Substitutions in a minibinder against a YbjN domain-containing protein

The target is a YbjN domain-containing protein from Aliiroseovarius.

Target sequence: MKSFLFSGALALSMMGGHAATAQQVKASEPASVLAYFEDLGAPAKLVEDSVGDPSVEVQYYGTSMVVFFYGCRNNTNCNSLQFFAAYTAESEITLEGLNDWNAAQRYGRAYRAEDGRKMLEYDIYTGQDGVSMADFDEVFDIWTEVVESFEDALS

Starting binder sequence: DREAVLAAIFDPARTAEEQLDLLEEARRRGEVPGFSYVLKLIMRDAGISPDDPRVQELRELNRALRRQ

Predicted starting complex, target first:
Amino acid sequence: MKSFLFSGALALSMMGGHAATAQQVKASEPASVLAYFEDLGAPAKLVEDSVGDPSVEVQYYGTSMVVFFYGCRNNTNCNSLQFFAAYTAESEITLEGLNDWNAAQRYGRAYRAEDGRKMLEYDIYTGQDGVSMADFDEVFDIWTEVVESFEDALS
Amino acid sequence: DREAVLAAIFDPARTAEEQLDLLEEARRRGEVPGFSYVLKLIMRDAGISPDDPRVQELRELNRALRRQ
Repeated sequence: MKSFLFSGALALSMMGGHAATAQQVKASEPASVLAYFEDLGAPAKLVEDSVGDPSVEVQYYGTSMVVFFYGCRNNTNCNSLQFFAAYTAESEITLEGLNDWNAAQRYGRAYRAEDGRKMLEYDIYTGQDGVSMADFDEVFDIWTEVVESFEDALS
Repeated sequence: DREAVLAAIFDPARTAEEQLDLLEEARRRGEVPGFSYVLKLIMRDAGISPDDPRVQELRELNRALRRQ
């Protein structure tokens, strides 16, 4: 009686081949966005926003962030992502200060909401084909730089 | 392994100078997503000023490697 195929090698090749090379990050597949942050070791959850569209909440080494999904049809098949941060109304930055910051930044945008909060947004289009993991690393790096720059402007 | 790189940078036995050097090395290899968050955490924990020349050098390096 022969043994078997029991060797665990089968399971290892399935896991290794599936996760690393086929993955694009795309708004049409919210799980791909979740998986990006999980691959970094960052706790993340896929949730719904106030209008039922997907959203990803992330804890990145002690920093909280949210990624919203846009360009959705029936709350699915979205084509765009938005990194988002909101800041309290207590900052004294003027509309002119916001304009100056926006003019000096190549990425991201900031504005004052009707209730006086300051909003920081960075939208990217992933389309149906998505973006590679390496390109999304640079997208995320840009977002972290935009946040740091804006927080400096608010202080 | 990107998770392993970040864990190495944040090993509690490291000095801030060692963390900054590891961060530079990892950025040159394309292995540290969210560079500015990592730098800010190191600066906060060590009390390093944004005006510190090493910090300015690292920010310029990050932008140069991105080639925006």

All structures and outcomes described here are computed predictions, plausible but not verified by measurement.

The first design carries R2D, E3N and K40Y. In the starting binder, Arg2 forms salt bridges with target Asp39 and Asp137, Glu3 rests against target Leu40 and Gly41, and Lys40 pairs with target Glu151. Computed binding goes down sharply, and no reliable complex emerges. Removing positive charges that face acidic residues is a likely cause.

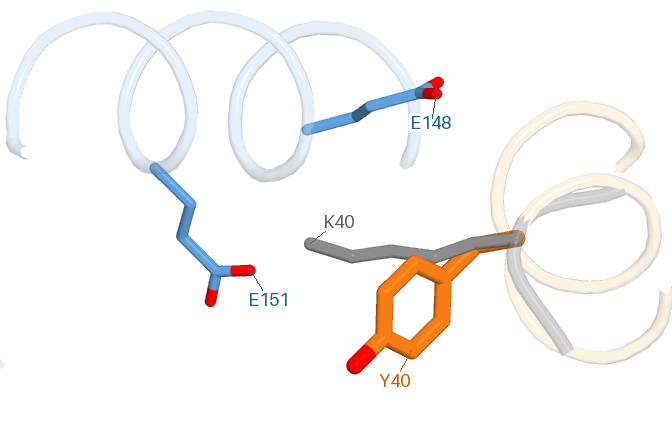
K40Y on the parent's pose near target Glu148 and Glu151, with the old side chain gray, the new one orange and target residues blue. Only one of the repeated predictions is pictured each time, with dashes for its possible hydrogen bonds; the text counts only contacts that most of the models share.

The next design combines R27H, F35D and R59Y. Binder Arg27 and Arg59 pair with target Glu138 and Glu148, respectively, and the Phe35 backbone hydrogen-bonds to target Asp141. The predicted effect is strongly negative, leaving the binder's placement uncertain. Losing both arginines while adding a carboxylate probably suits this acidic surface poorly.

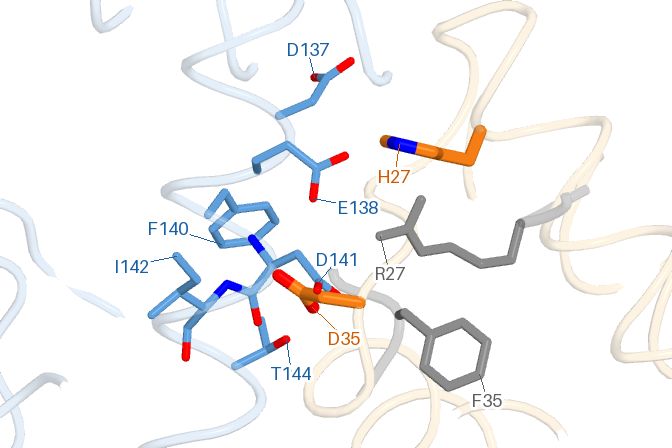
F35D and R27H on the parent's pose, near target Glu138 and Asp141.

R2D, L6F and Q68Y alter the binder's salt-bridging Arg2, its Leu6, which touches target Tyr60 and Tyr61, and its Gln68, which has no steady partner. The design comes out far behind in the prediction and lacks a dependable pose. Charge reversal at position 2 is a plausible cause, though it is not isolated.

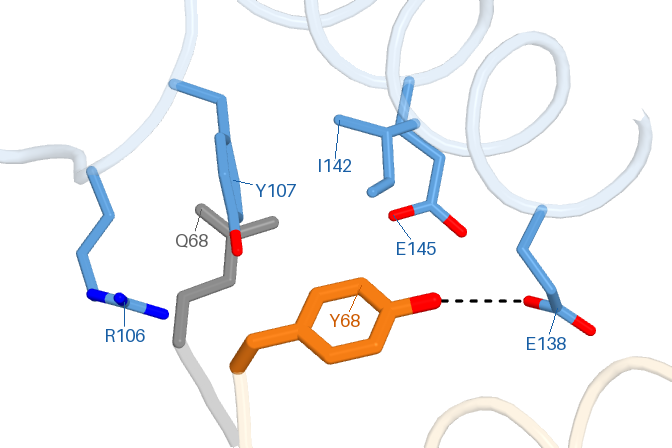
Q68Y with target Arg106, Tyr107 and Ile142.

K40R alone replaces the lysine in the binder's third helix that pairs with target Glu151. It is predicted to be tolerated, with essentially no change, and is not retained. Arginine keeps the salt bridge and reaches target Glu148, but the pose shifts and binder Arg2 and Glu3 leave target Leu40. Gains and losses may cancel.

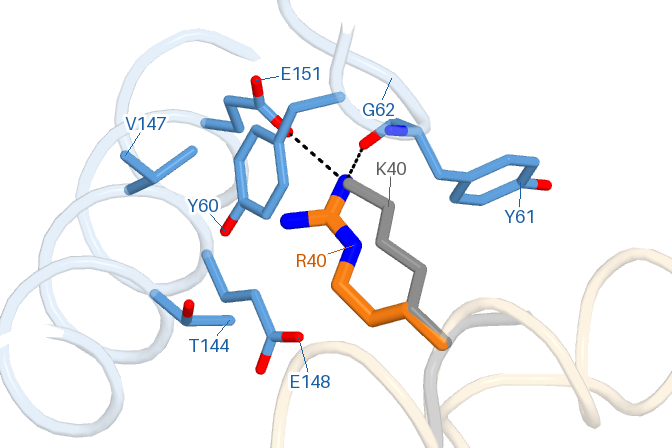
K40R near target Glu148 and Glu151, with the parent laid onto the new pose.

R2W exchanges the first-helix arginine that lies against target Leu40 and pairs with target Asp39 and Asp137. The modelled interface deteriorates severely, with no trustworthy arrangement remaining. This single substitution suggests that a large aromatic surface cannot stand in for a flexible, positive side chain here.

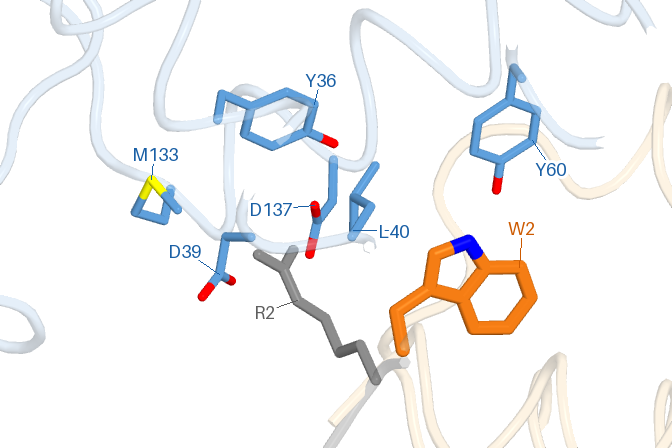
R2W on the parent's pose, near target Asp39, Leu40 and Asp137.

L41Q changes a third-helix leucine that leans on target Tyr61. Computed binding goes up, and this design becomes the parent sequence. Binder Gln41 preserves the contact, while binder Val38 now meets target Tyr60. Glutamine may suit a partly exposed site, since its methylene groups can touch a ring while its amide stays hydrated.

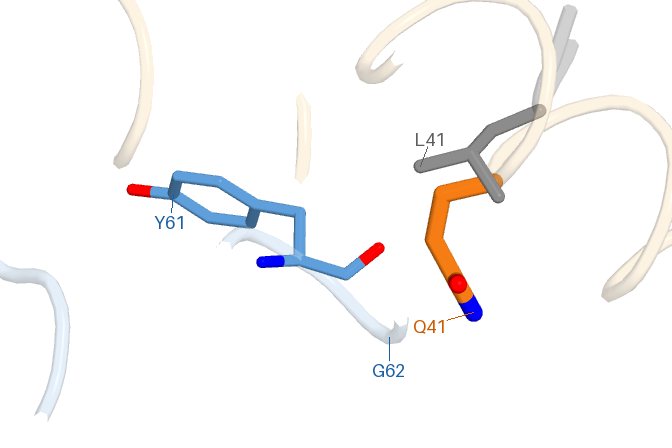
L41Q beside target Tyr61 and Gly62.

L6M, Y37H and Q41I follow on this background. Binder Leu6 and Gln41 both touch target Tyr61, while binder Tyr37 sits among target Tyr60, Thr63, Thr144 and Val147 and hydrogen-bonds to target Trp143. The set is predicted to be highly damaging, and docking becomes uncertain. Histidine may be too short to reproduce the tyrosine's contacts, although the other substitutions could contribute.

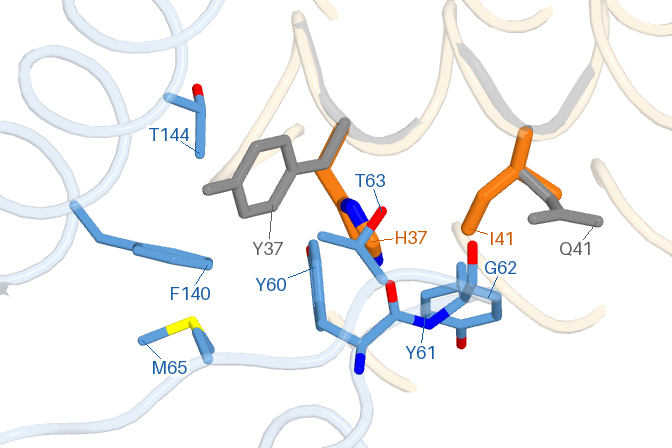
Y37H and Q41I on the parent's pose, near target Tyr60, Tyr61 and Thr63.

Another design joins R2M, L6M and S36D. Besides altering the binder's Arg2 salt bridges and Leu6 packing, it replaces a serine hydrogen-bonded to target Glu148. Computed binding drops steeply, without a credible pose. Methionine cannot form salt bridges, and the new aspartate would probably repel that glutamate.

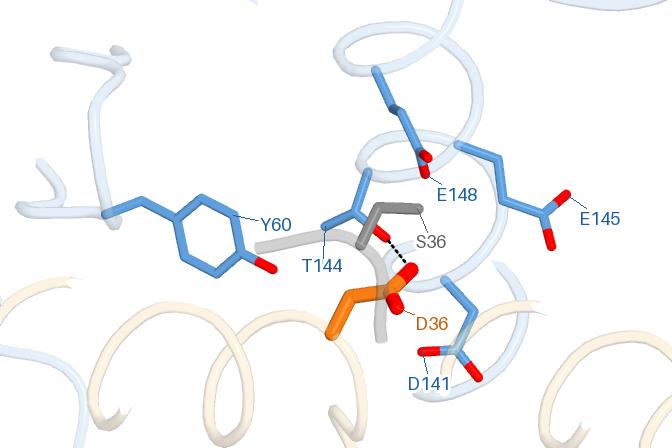
S36D with target Thr144, Glu145 and Glu148.

R2N, S36L and R66H replace the binder's partners for target Asp137, Glu148 and Glu145, respectively; binder Arg66 also touches target Ile142. The prediction puts this design far behind, with its position unresolved. Weakening polar contacts along the acidic target helix offers a likely explanation.

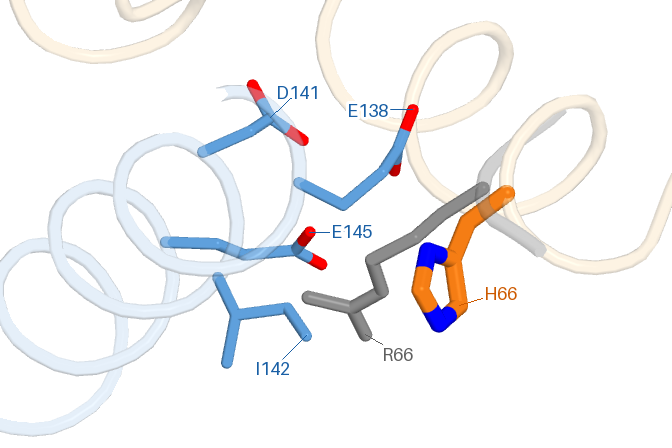
R66H on the parent's pose, near target Ile142 and Glu145.

F10R, S36Q and Y37R change binder Phe10, which contacts target Tyr61, and the adjacent Ser36 and Tyr37, which both lie against target Thr144. The predicted effect is heavily negative, and no convincing complex forms. Added positive charge apparently cannot compensate for disturbing these close-fitting residues.

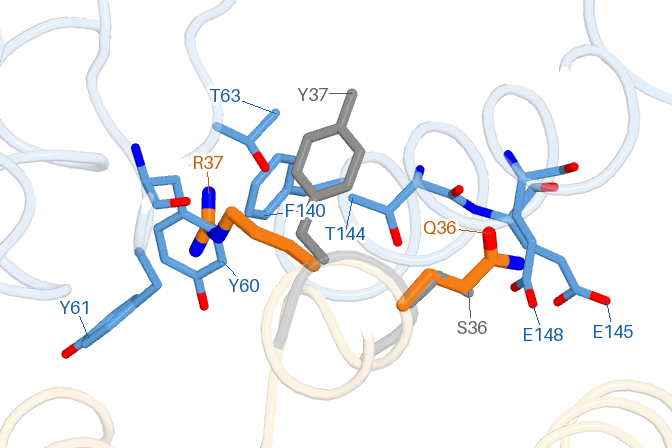
Y37R and S36Q on the parent's pose, near target Tyr60, Thr144 and Glu148.

R2N, F10Y and R59Y affect the binder's contacts with target Asp39 and Asp137, Tyr61, and Glu148, in that order. Computed binding falls greatly, and the binding mode is unclear. F10Y adds only a hydroxyl, so the missing arginines seem the likelier cause.

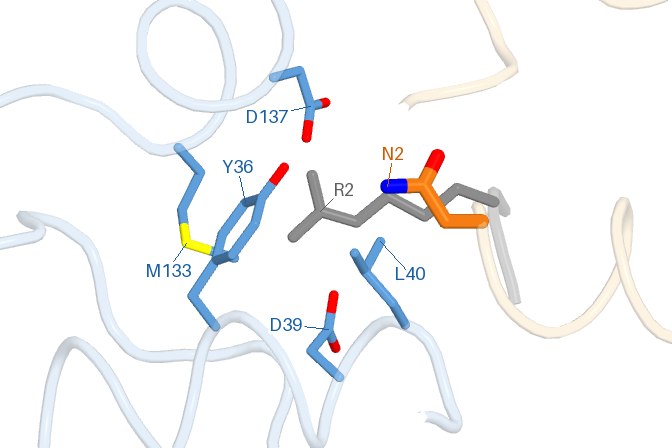
R2N on the parent's pose, near target Asp39 and Asp137.

G34L, Q41R and N62G come next. Binder Gly34 grazes target Tyr60 and Phe140, Gln41 contacts target Tyr61, and Asn62 brushes target Asp141 and Glu145. The modelled interface deteriorates markedly and cannot be located reliably. Leucine might crowd a closely approaching loop, while glycine could destabilize the fourth helix.

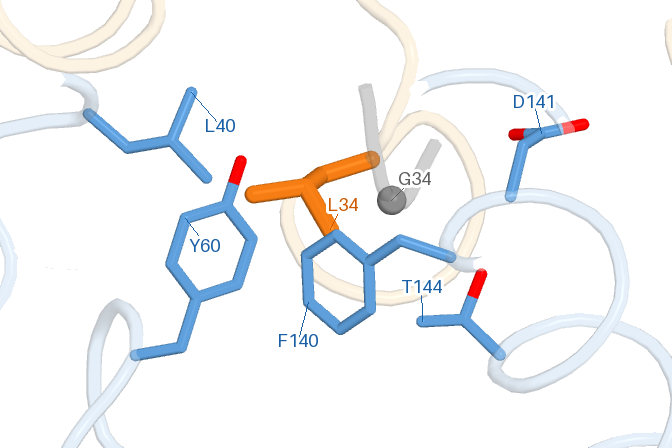
G34L on the parent's pose, near target Tyr60 and Phe140.

S36L, Y37P and N62G replace the serine bonded to target Glu148, the tyrosine bonded to target Trp143, and the binder's lightly engaged Asn62. This combination is predicted to be severely damaging, with no settled pose. Proline removes the aromatic ring and a backbone hydrogen-bond donor, so it may disturb both packing and the third helix.

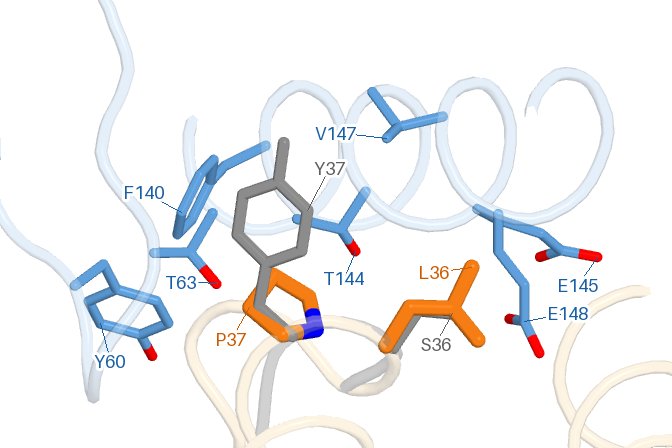
Y37P and S36L on the parent's pose, near target Tyr60, Thr144 and Glu148.

R59I alone replaces the fourth-helix arginine that lies along target Glu148 and forms a salt bridge with it. Computed binding goes far down, and the binder has no well-defined placement. A short, branched hydrocarbon cannot complement a carboxylate, which suggests that this charge pair is an important anchor.

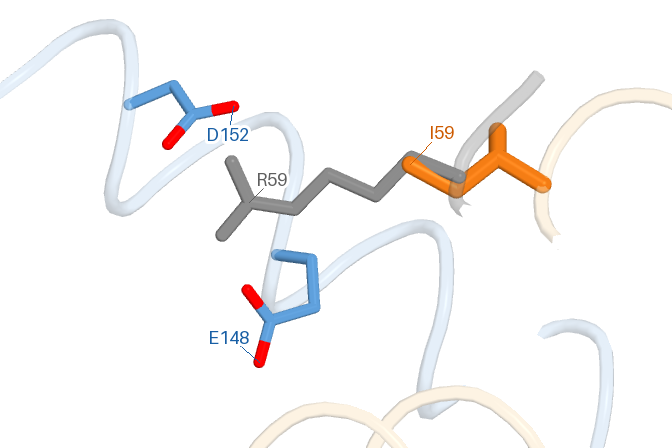
R59I with target Glu148 and Asp152.

P33I changes a loop proline that touches target Leu40 and Asp137 and hydrogen-bonds through its backbone to target Tyr60. The design comes out behind in the prediction. In a shifted pose, the Ile33 backbone bonds to target Asp137 instead, and binder Val32 reaches target Met133 and Ala134, but binder Arg2 loses its salt bridges. Proline's rigidity may hold the loop and first helix in register.

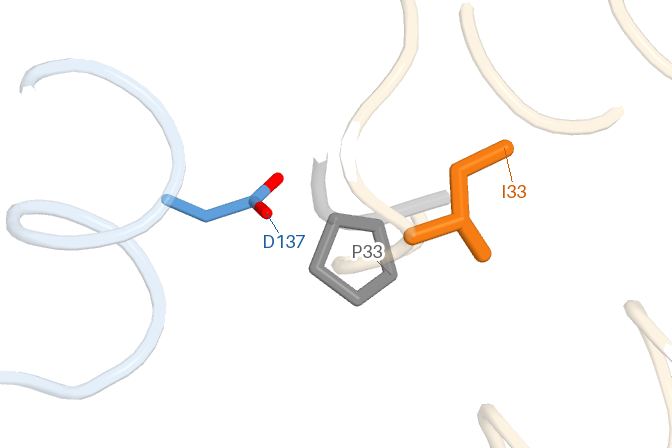
P33I beside target Asp137, with the parent laid onto the new pose.

R2A, F10R and P33E replace the arginine and proline that meet target Leu40 and Asp137, together with the phenylalanine against target Tyr61. A large negative effect is predicted, and the docking is indeterminate. Removing a cation and adding an anion near the same aspartate is probably unfavorable, as is losing the aromatic contact.

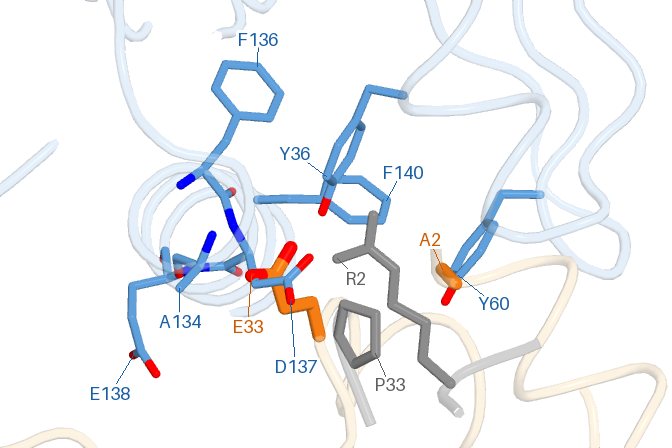
R2A and P33E on the parent's pose, near target Tyr60 and Asp137.

E3R, K40R and D45E alter binder Glu3, beside target Leu40 and Gly41, binder Lys40, paired with target Glu151, and binder Asp45, which has no stable contact. The modelled interface improves greatly, and all three substitutions enter the parent sequence. Binder Arg3 hydrogen-bonds to the backbone of target Glu38 and Asp39 and lies along target residues 39 to 41. Binder Arg40 keeps the salt bridge and adds a hydrogen bond to target Thr63, while Glu45 stays unengaged.

Elsewhere, binder Leu6 trades target Tyr60 for Leu40, binder Val38 also leaves that tyrosine, and binder Arg59 gains a salt bridge with target Asp152. E3R is a plausible main contributor, since arginine suits the backbone carbonyls at the end of an acidic helix and K40R alone was neutral in the starting binder. No design isolates E3R, however.

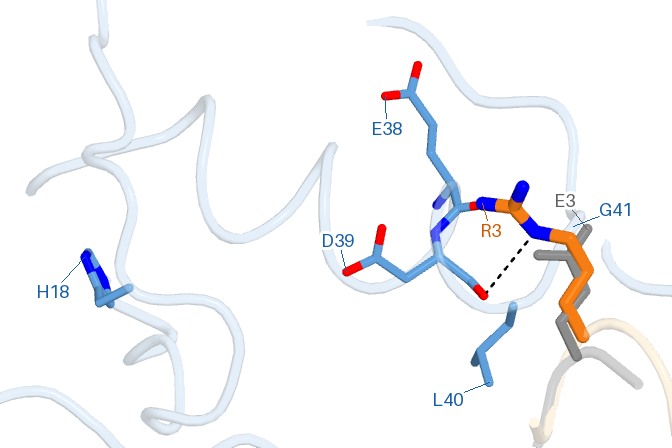
E3R with target Glu38, Asp39, Leu40 and Gly41.

P33Y replaces the loop proline, which in the new parent still contacts target Leu40, Tyr60 and Asp137. Computed binding goes down substantially. The tyrosine lies against target Met133 and Asp137, but the pose moves, binder Arg2 and Arg3 leave target Leu40, and Arg2 loses target Asp137. As with isoleucine, a larger residue lacking proline's constraint seems to displace the first helix.

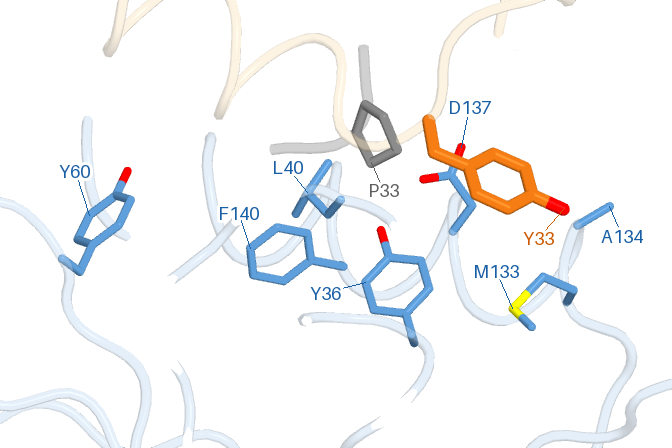
P33Y with target Leu40, Met133 and Asp137.

G34S, Y37G and Q41N change the glycine skimming target Tyr60 and Phe140, the tyrosine enclosed by target residues including Met65, Trp143 and Val147, and the glutamine against target Tyr61 and Gly62. The design falls far behind in the prediction. Binder Ser34 gains a hydrogen bond to target Tyr60 and Asn41 still touches target Tyr61, but Gly37 offers only a backbone bond to target Thr144. Emptying the tyrosine's pocket probably outweighs any gain.

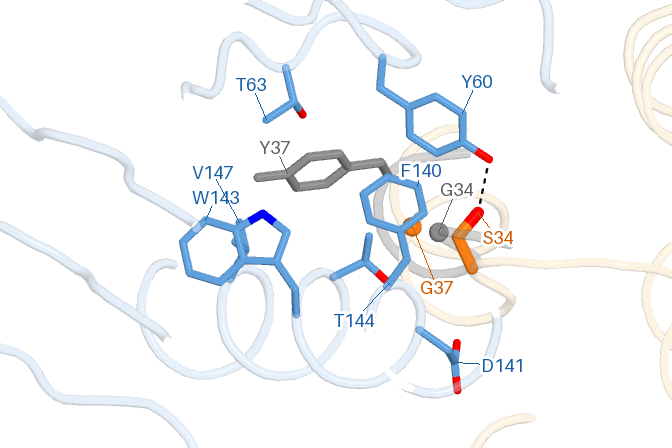
Y37G and G34S with target Tyr60, Phe140 and Trp143.

The best design overall carries E3R, K40R, L41Q and D45E, and its computed binding is far above that of the starting binder.

Final sequence: DRRAVLAAIFDPARTAEEQLDLLEEARRRGEVPGFSYVLRQIMREAGISPDDPRVQELRELNRALRRQ

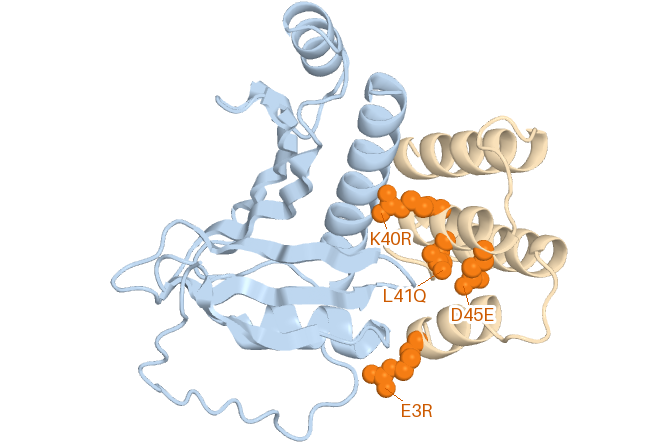
The final complex, with the target pale blue, the binder pale orange and the substituted side chains as orange spheres.

The predictions favor a binder with an aromatic center surrounded by positive charge. Binder Tyr37 fills the pocket around target Tyr60, Phe140 and Trp143, while binder Leu6, Phe10 and Gln41 cover target Tyr61, with glutamine preferred to leucine at position 41. Arginines at binder positions 2, 40, 59, 63 and 66 complement the target's acidic stretch from Asp137 to Asp152, with single substitutions supporting Arg2 and Arg59 most directly. Binder Arg3 adds hydrogen bonds to the target backbone.

The predictions also favor keeping the binder's rigid Pro33 and, less certainly, its small Gly34 and Ser36, which were changed only in combinations, as was Tyr37. The changes to avoid are removing the anchoring arginines, placing acidic side chains opposite target carboxylates, enlarging the residue at binder position 33 and giving up the central tyrosine.